Designing a minibinder against the CRISPR protein Cmr5

This site on Cmr5, a type III-B CRISPR module-associated protein from Bacteroidota, poses a problem of mixed chemistry. Leucine, alanine and aromatic side chains lie among asparagines, threonines and exposed backbone, so a binder must cover nonpolar surface without leaving polar groups short of hydrogen-bond partners.

Target sequence: MKSIAQARAKFAWECASKYNSLETDSEEDKKRKKKAKDEYSAIVDKVPTYIKTNGLLNTLAFLYSKKGSGKNGEVLKNIREWLTHSEYGLLSLNPNTDEQLMTHLTTSATAKDLIQCTTEVLALFNWLRRFAKSE

Starting minibinder, 65 residues: SFEEEDKAYKKLYKELKEKGNDALAEFLENARRRVLRYADIDAESGEFFFRQYRGAIRFLSKALS

The predicted pose of the binder on its target:
Amino acid sequence: MKSIAQARAKFAWECASKYNSLETDSEEDKKRKKKAKDEYSAIVDKVPTYIKTNGLLNTLAFLYSKKGSGKNGEVLKNIREWLTHSEYGLLSLNPNTDEQLMTHLTTSATAKDLIQCTTEVLALFNWLRRFAKSE
Amino acid sequence: SFEEEDKAYKKLYKELKEKGNDALAEFLENARRRVLRYADIDAESGEFFFRQYRGAIRFLSKALS
């Protein structure tokens, strides 16, 4: 029987490990993946502090405002996909888009719902920060 | 305090619309509407949403500057 804790760690690993180099990658591919992982890690390192200082909603809005730059869009997508996970998701969005996520959280979600989502996202980032580190 | 934040809201909303950031403008407007909705219903939720609204104005203003 899988637990949500195991699923959370697995999801975080899958998100971060897509940037890991393989020994058989060309030197060009290793450089590309290293740059991408550094960009991803830089954003992932900041998100828990942003959430604790400014709240989940404002952090999501920030990532949305920057989604064409670096890996901000990817990190926003990772959060949305975990919150809408088929087995353990707290939310069901139709359509499942960044825009609908932000609309739902600002129109329909109660304060209790937002606190629950915040707790879950912080738990995800405990794993994600560790797996996103370049080593 | 809501009146002071509301002055900043109007300026930020206009800037977001001018830059074509309709989704963020709507985000900010919805945050404001929620403060107004809950202010007379439940004091705890009203305070929670006011803090979110104030934070949105301050954080997005910095992000766009």

The starting binder meets the target with its second and third helices. Each variant is built from the best design so far, called the current lead, and compared with it. All structures and outcomes here are computed, and none has been checked by experiment.

1. G55T, in the binder's third helix, is predicted to leave binding about the same. Glycine only grazes target Asn58, while threonine rests against target Asn54. Binder Phe48 gains contact with target Ile115, but backbone hydrogen bonds to target Asn58 and Lys66 disappear, as does binder Leu24's contact with target Tyr64. Gains and losses may cancel, and the starting design remains the current lead.

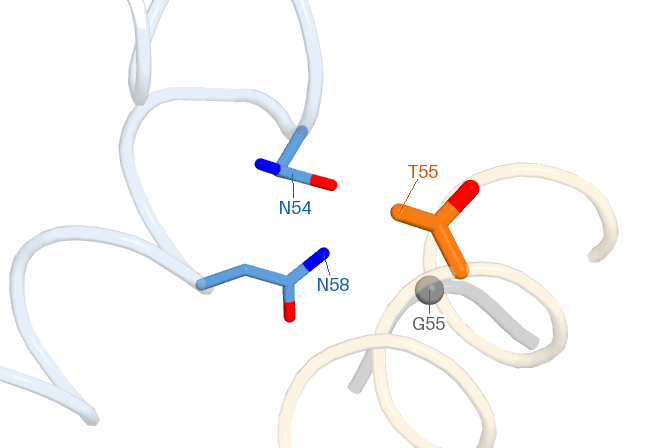
G55T beside target Asn54 and Asn58, with the old side chain gray, the new one orange and target residues blue. These views use one predicted model apiece and draw its polar contacts as dashes; a bond that most other predictions lack is treated as absent in the text.

2. L60V, also in the third helix, is predicted to diminish binding sharply. Leucine lies against target Ala61, and with valine the binder cannot be placed reliably. The shorter side chain may fail to reach that small nonpolar patch. Leucine stays.

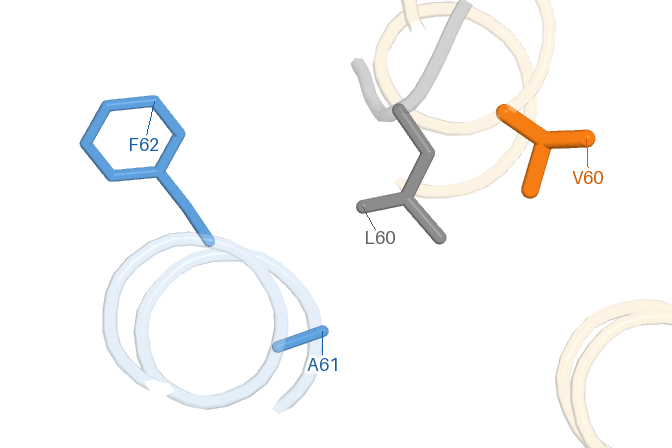
L60V with target Ala61 and Phe62.

3. For L24G, in the second helix, the prediction is greatly diminished binding. Leucine nestles among target Ala61, Tyr64 and Ser65, whereas the variant has no dependable bound arrangement. Glycine removes the side chain that fills this space and probably loosens the helix too. The swap is dropped.

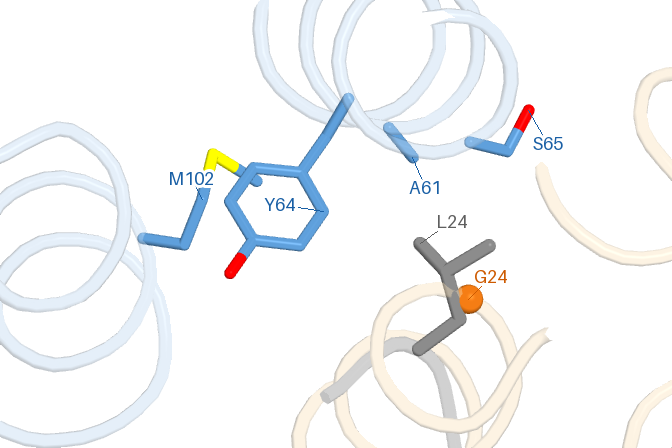
L24G with target Ala61, Tyr64, Ser65 and Met102.

4. L24I is predicted to diminish binding. Leucine's fit against target Ala61, Tyr64 and Ser65 gives way to an uncertain complex. Isoleucine is just as large and nonpolar but branches closer to the backbone, which suggests that shape matters here. The current lead keeps leucine.

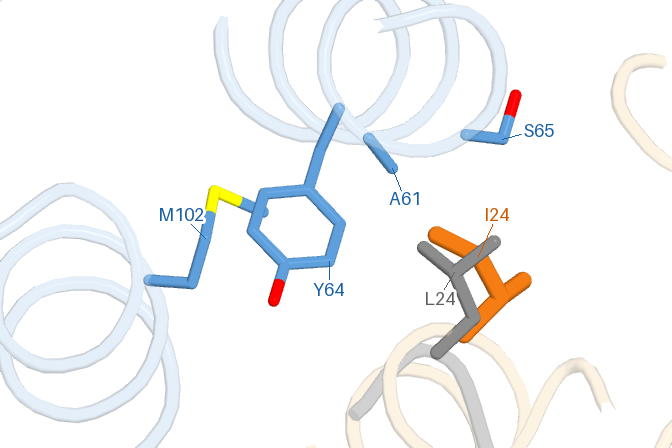
L24I near target Ala61, Tyr64, Ser65 and Met102.

5. F59V, in the third helix, is predicted to boost binding greatly. Valine keeps phenylalanine's contacts with target Tyr50, Asn54 and Phe62 but leaves Asn58. Binder Gln52 now reaches target Leu57 and adds a hydrogen bond to Asn58, although binder Ala56 and Ala63 lose interactions. The bulky ring may have crowded this patch. This variant becomes the current lead.

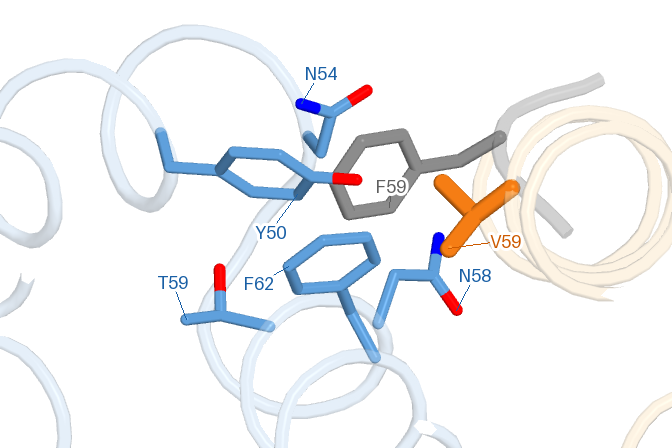
F59V among target Tyr50, Asn54, Asn58 and Phe62.

6. Together, the third-helix swaps F48Y and V59L are predicted to diminish binding severely. Tyrosine meets target Ala111 and Leu114 as phenylalanine does. Leucine trades target Tyr50 for Asn58, and binder Gln52 loses its newly gained interactions. Renewed crowding at position 59 is plausible, but the effects of the swaps cannot be separated. Neither is kept.

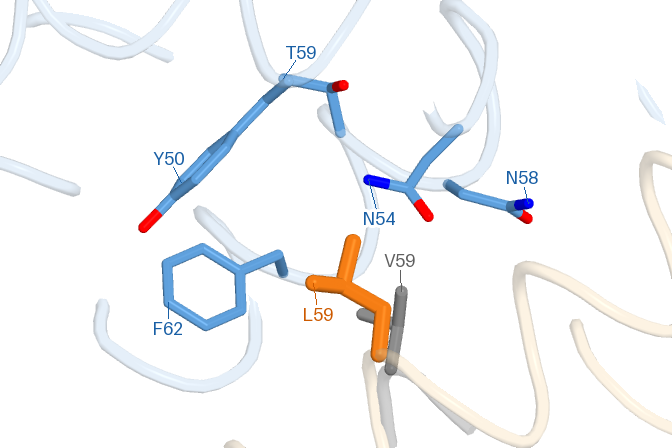
V59L among target Tyr50, Asn54, Asn58 and Phe62.

7. R34E, in the second helix, is predicted to diminish binding greatly. Arginine hydrogen-bonds to the backbone of target Leu105, Thr106 and Ala109, while the variant yields no trustworthy complex. Glutamate is shorter, negatively charged and unable to donate hydrogen bonds to backbone carbonyls, a likely reason for the loss. Arginine stays.

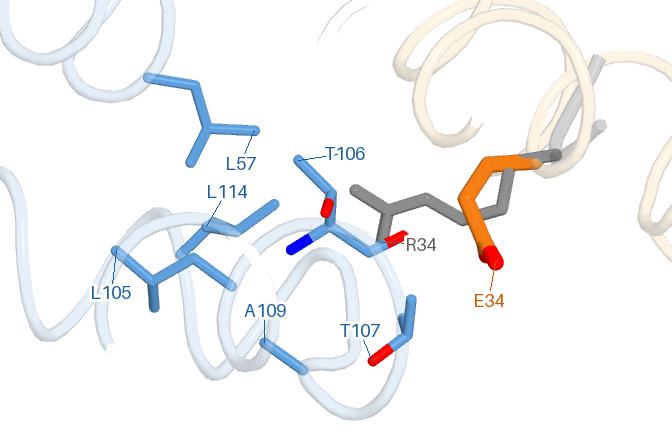
R34E with target Leu105, Thr106, Thr107 and Ala109.

8. L24G, now made alongside binder Val59, is again predicted to diminish binding sharply. Without leucine against target Ala61, Tyr64 and Ser65, the binder's placement is uncertain. The gain in the third helix apparently cannot cover this loss, and the current lead stands.

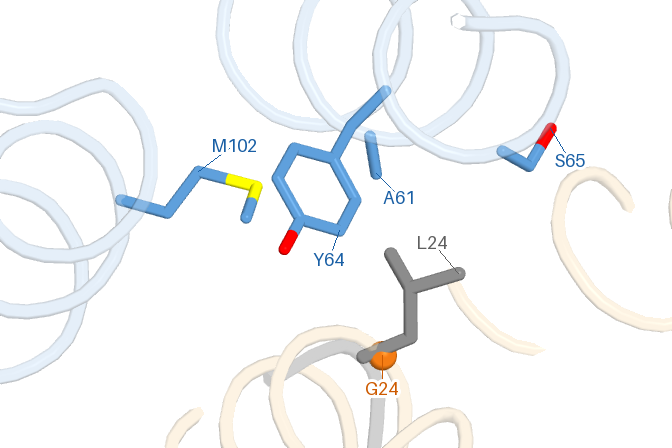
L24G laid onto the earlier design's pose, near target Ala61, Tyr64 and Ser65.

9. Pairing N30G in the second helix with Q52N in the third is predicted to diminish binding steeply. In the current lead, Asn30 hydrogen-bonds to target Thr106 and touches Thr107, while binder Gln52 engages target Leu57 and Asn58. The variant has no reliable bound structure, and this result alone cannot assign the loss to either swap. The pair is dropped.

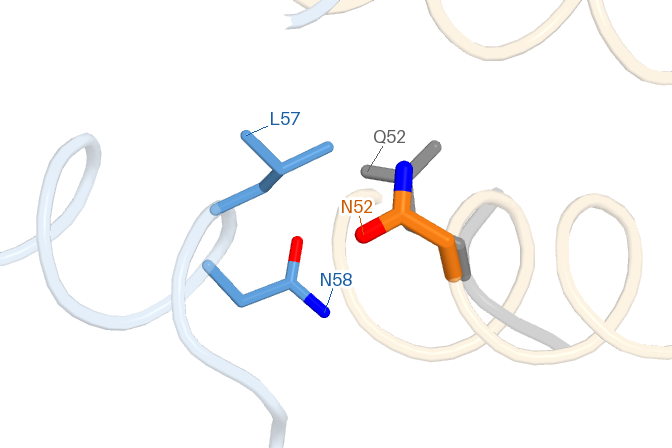
Q52N beside target Leu57 and Asn58.

10. With L60A, predicted binding is greatly diminished. Leucine reaches target Ala61, but with alanine no convincing complex emerges. Since alanine suits helices well, lost nonpolar reach is a likelier cause than a disrupted helix, in keeping with the valine result. Leucine is retained.

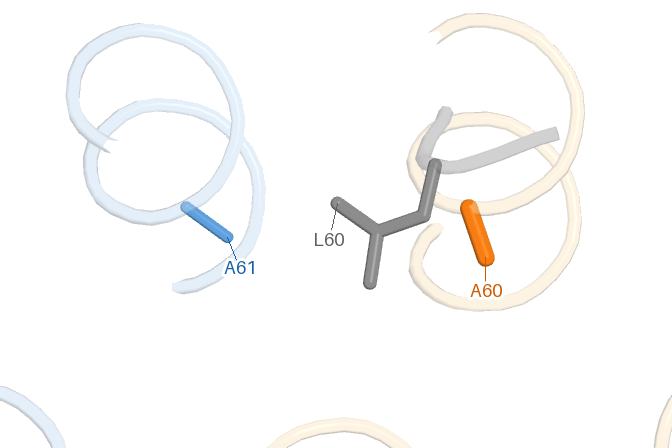
L60A opposite target Ala61.

11. A31L, in the second helix, is predicted to boost binding. Alanine makes no consistent contact, whereas leucine reaches target Thr106, and binder Phe49 now meets target Leu114. The added packing seems to outweigh the loss of hydrogen bonds from binder Arg34 to target Leu105 and from binder Gln52 to target Asn58, where the backbone bond survives. A31L joins F59V in the current lead.

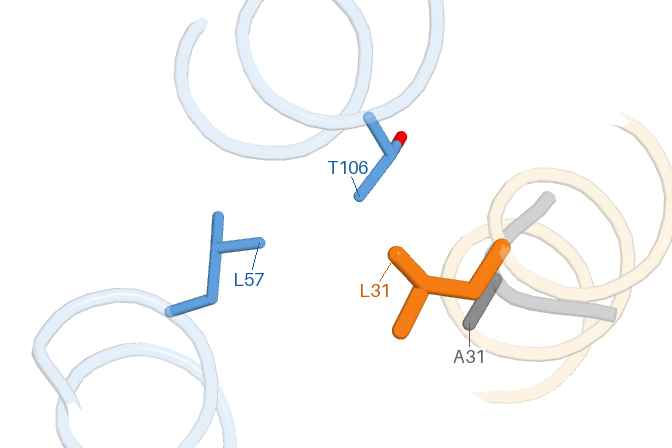
A31L with target Leu57 and Thr106.

12. On its own, Q52N is predicted to boost binding. Asparagine keeps glutamine's contact with target Leu57 and its backbone hydrogen bond to Asn58, while binder Arg34 loses touch with target Thr107. These contacts do not explain the gain. The result casts suspicion on N30G in variant 9, although the surrounding sequence has since changed. Q52N is carried forward.

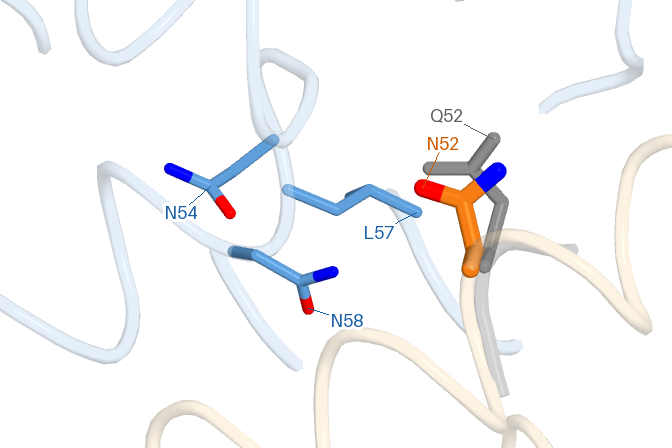
Q52N near target Asn54, Leu57 and Asn58.

13. G55I leaves predicted binding essentially unchanged. Where glycine skims target Asn58, isoleucine lies against both Asn54 and Asn58. Binder Ala56 gains a backbone hydrogen bond to target Asn58, but binder Asn52 leaves target Leu57. As with threonine, new contact here comes with a loss elsewhere, and glycine stays.

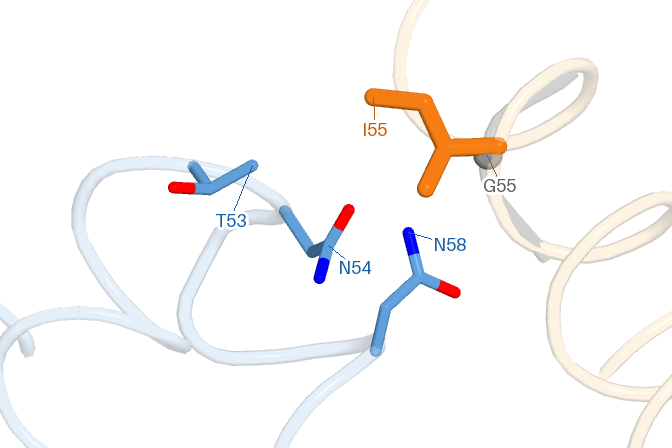
G55I with target Thr53, Asn54 and Asn58.

14. L60R is predicted to diminish binding severely. Leucine only brushes target Ala61 in the current lead, yet with arginine the bound arrangement becomes uncertain. Arginine has length but brings a charge, so the position appears to need nonpolar character as well as reach. Leucine, which may also support the binder's own fold, remains.

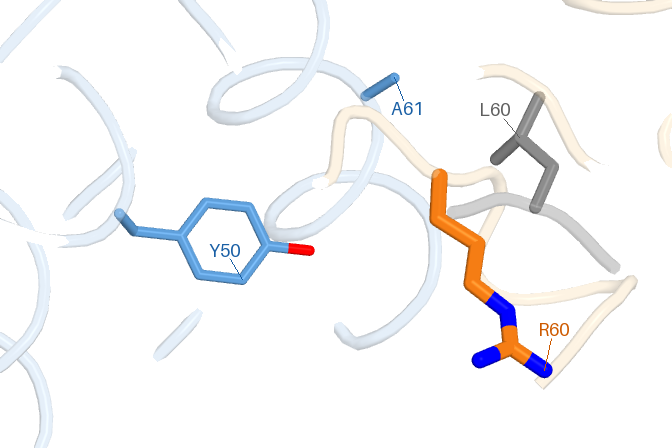
L60R laid onto the earlier design's pose, with target Tyr50 and Ala61.

15. R37Y in the second helix and A56G in the third are together predicted to boost binding. Neither residue at position 37 touches the target consistently. At position 56, alanine's faint contact with target Asn58 becomes a backbone hydrogen bond, and binder Arg34 gains packing against target Thr106. Glycine may allow a closer approach, but neither swap is tested alone. Both enter the current lead.

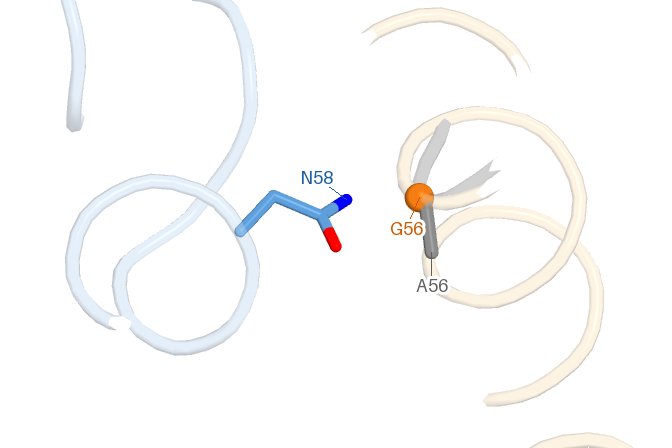
A56G beside target Asn58.

16. N30L is predicted to diminish binding sharply. Leucine keeps contact with target Thr107 and reaches Thr103, but gives up asparagine's packing and hydrogen bond with Thr106. Binder Asn52 also leaves target Leu57. Nonpolar contact seems a poor substitute for that hydrogen bond, which glycine's missing side chain could not supply either. Asparagine stays.

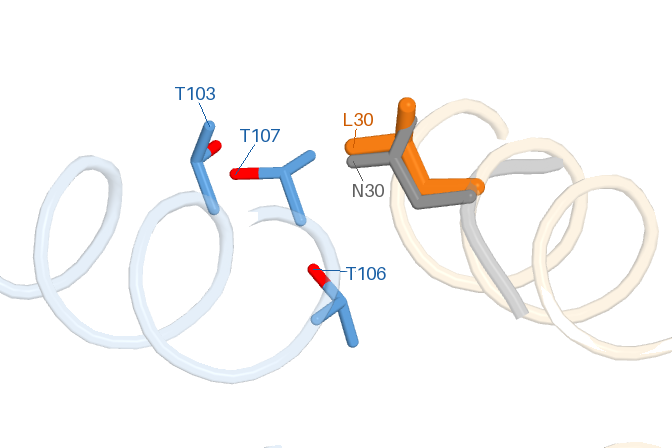
N30L among target Thr103, Thr106 and Thr107.

17. For N52F, the prediction is diminished binding. Phenylalanine preserves the contact with target Leu57 and the backbone hydrogen bond to Asn58, and also touches the target's Gly55. No lost contact accounts for the result, though a preference for a compact polar residue would fit asparagine's advantage over both glutamine and phenylalanine. The swap is discarded.

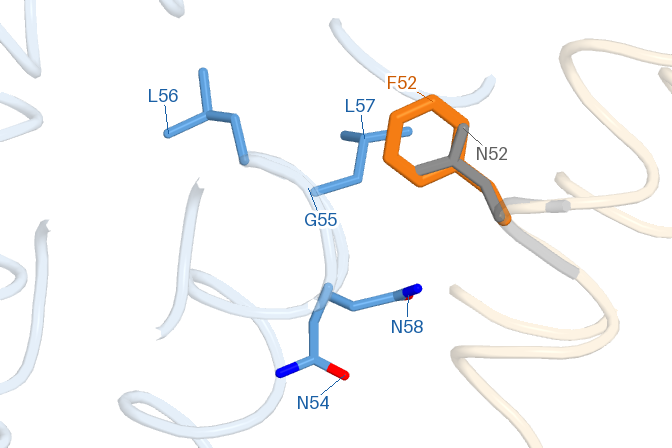
N52F with target Gly55, Leu57 and Asn58.

18. V59D is predicted to diminish binding greatly. Aspartate exchanges valine's contact with target Phe62 for a hydrogen bond to target Tyr50. Binder Phe27 loses target Met102, while binder Phe49 gains target Ala111. The new bond probably does not repay the cost of partly burying a charge beside aromatic rings. Valine is kept.

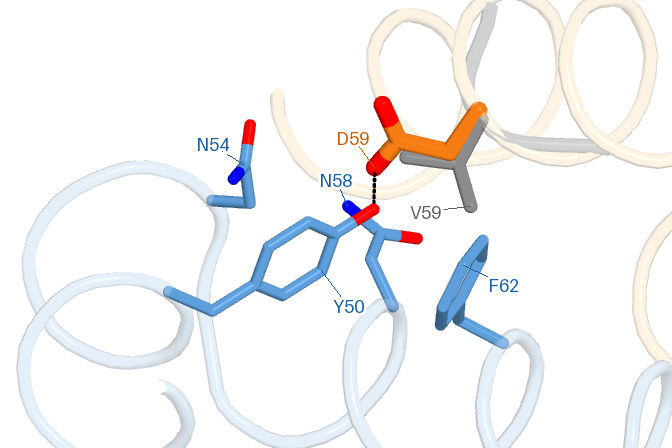
V59D near target Tyr50, Asn54, Asn58 and Phe62.

19. R34L is predicted to diminish binding. Leucine still touches target Thr106 but loses Thr107 and arginine's hydrogen bonds to the backbone of Thr106 and Ala109. Binder Phe49 gains target Ala111, and binder Asn52 loses target Leu57. Along with the glutamate result, this suggests that packing alone cannot replace a long hydrogen-bond donor. The current lead is unchanged.

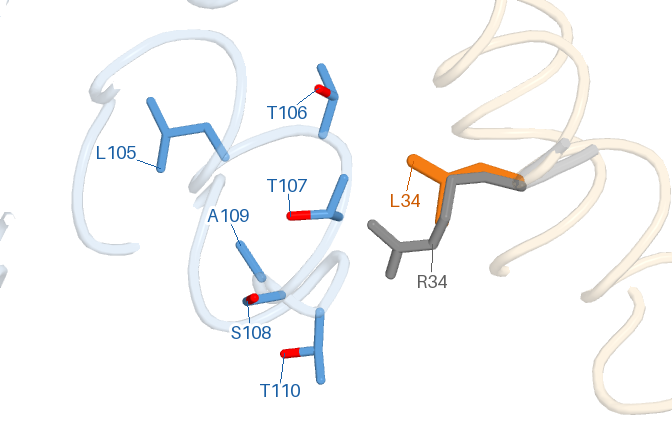
R34L with target Leu105, Thr106, Thr107 and Ala109.

The best design overall is variant 15, which carries A31L, R37Y, Q52N, A56G and F59V. Its interface is modelled with confidence, and its predicted binding is far stronger than that of the start.

Final sequence: SFEEEDKAYKKLYKELKEKGNDALAEFLENLRRRVLYYADIDAESGEFFFRNYRGGIRVLSKALS

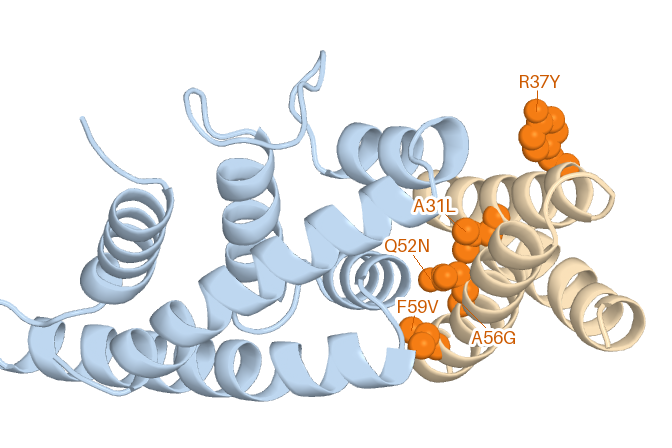
The final complex, with the target pale blue, the binder pale orange and side chains that differ from the start as orange spheres.

On the binder's second helix, the predictions favor nonpolar packing next to specific hydrogen bonds. Leu24 fits against target Ala61, Tyr64 and Ser65, and binder Leu31 adds contact with target Thr106. Binder Phe27 spans target Leu57, Ala61, Met102 and Thr106, though it is never varied. Position 30 does best with asparagine bonded to target Thr106, and position 34 with arginine reaching the target backbone at Thr106 and Ala109.

On the third helix, the predictions favor compact residues around target Asn58 and Phe62: asparagine at binder position 52, valine at 59 and perhaps glycine at 56, whose benefit is seen only together with R37Y. Position 60 prefers leucine despite its modest contact. Binder Phe48 and Phe49 cover target Leu114, but their separate contributions are untested.

The swaps to avoid, by these predictions, are those that shrink or reshape binder Leu24 or Leu60, put a charge at 59 or 60, place a bulky ring at 52 or 59, or remove the hydrogen-bonding side chains at 30 and 34. Enlarging binder Gly55 adds contact with no expected benefit.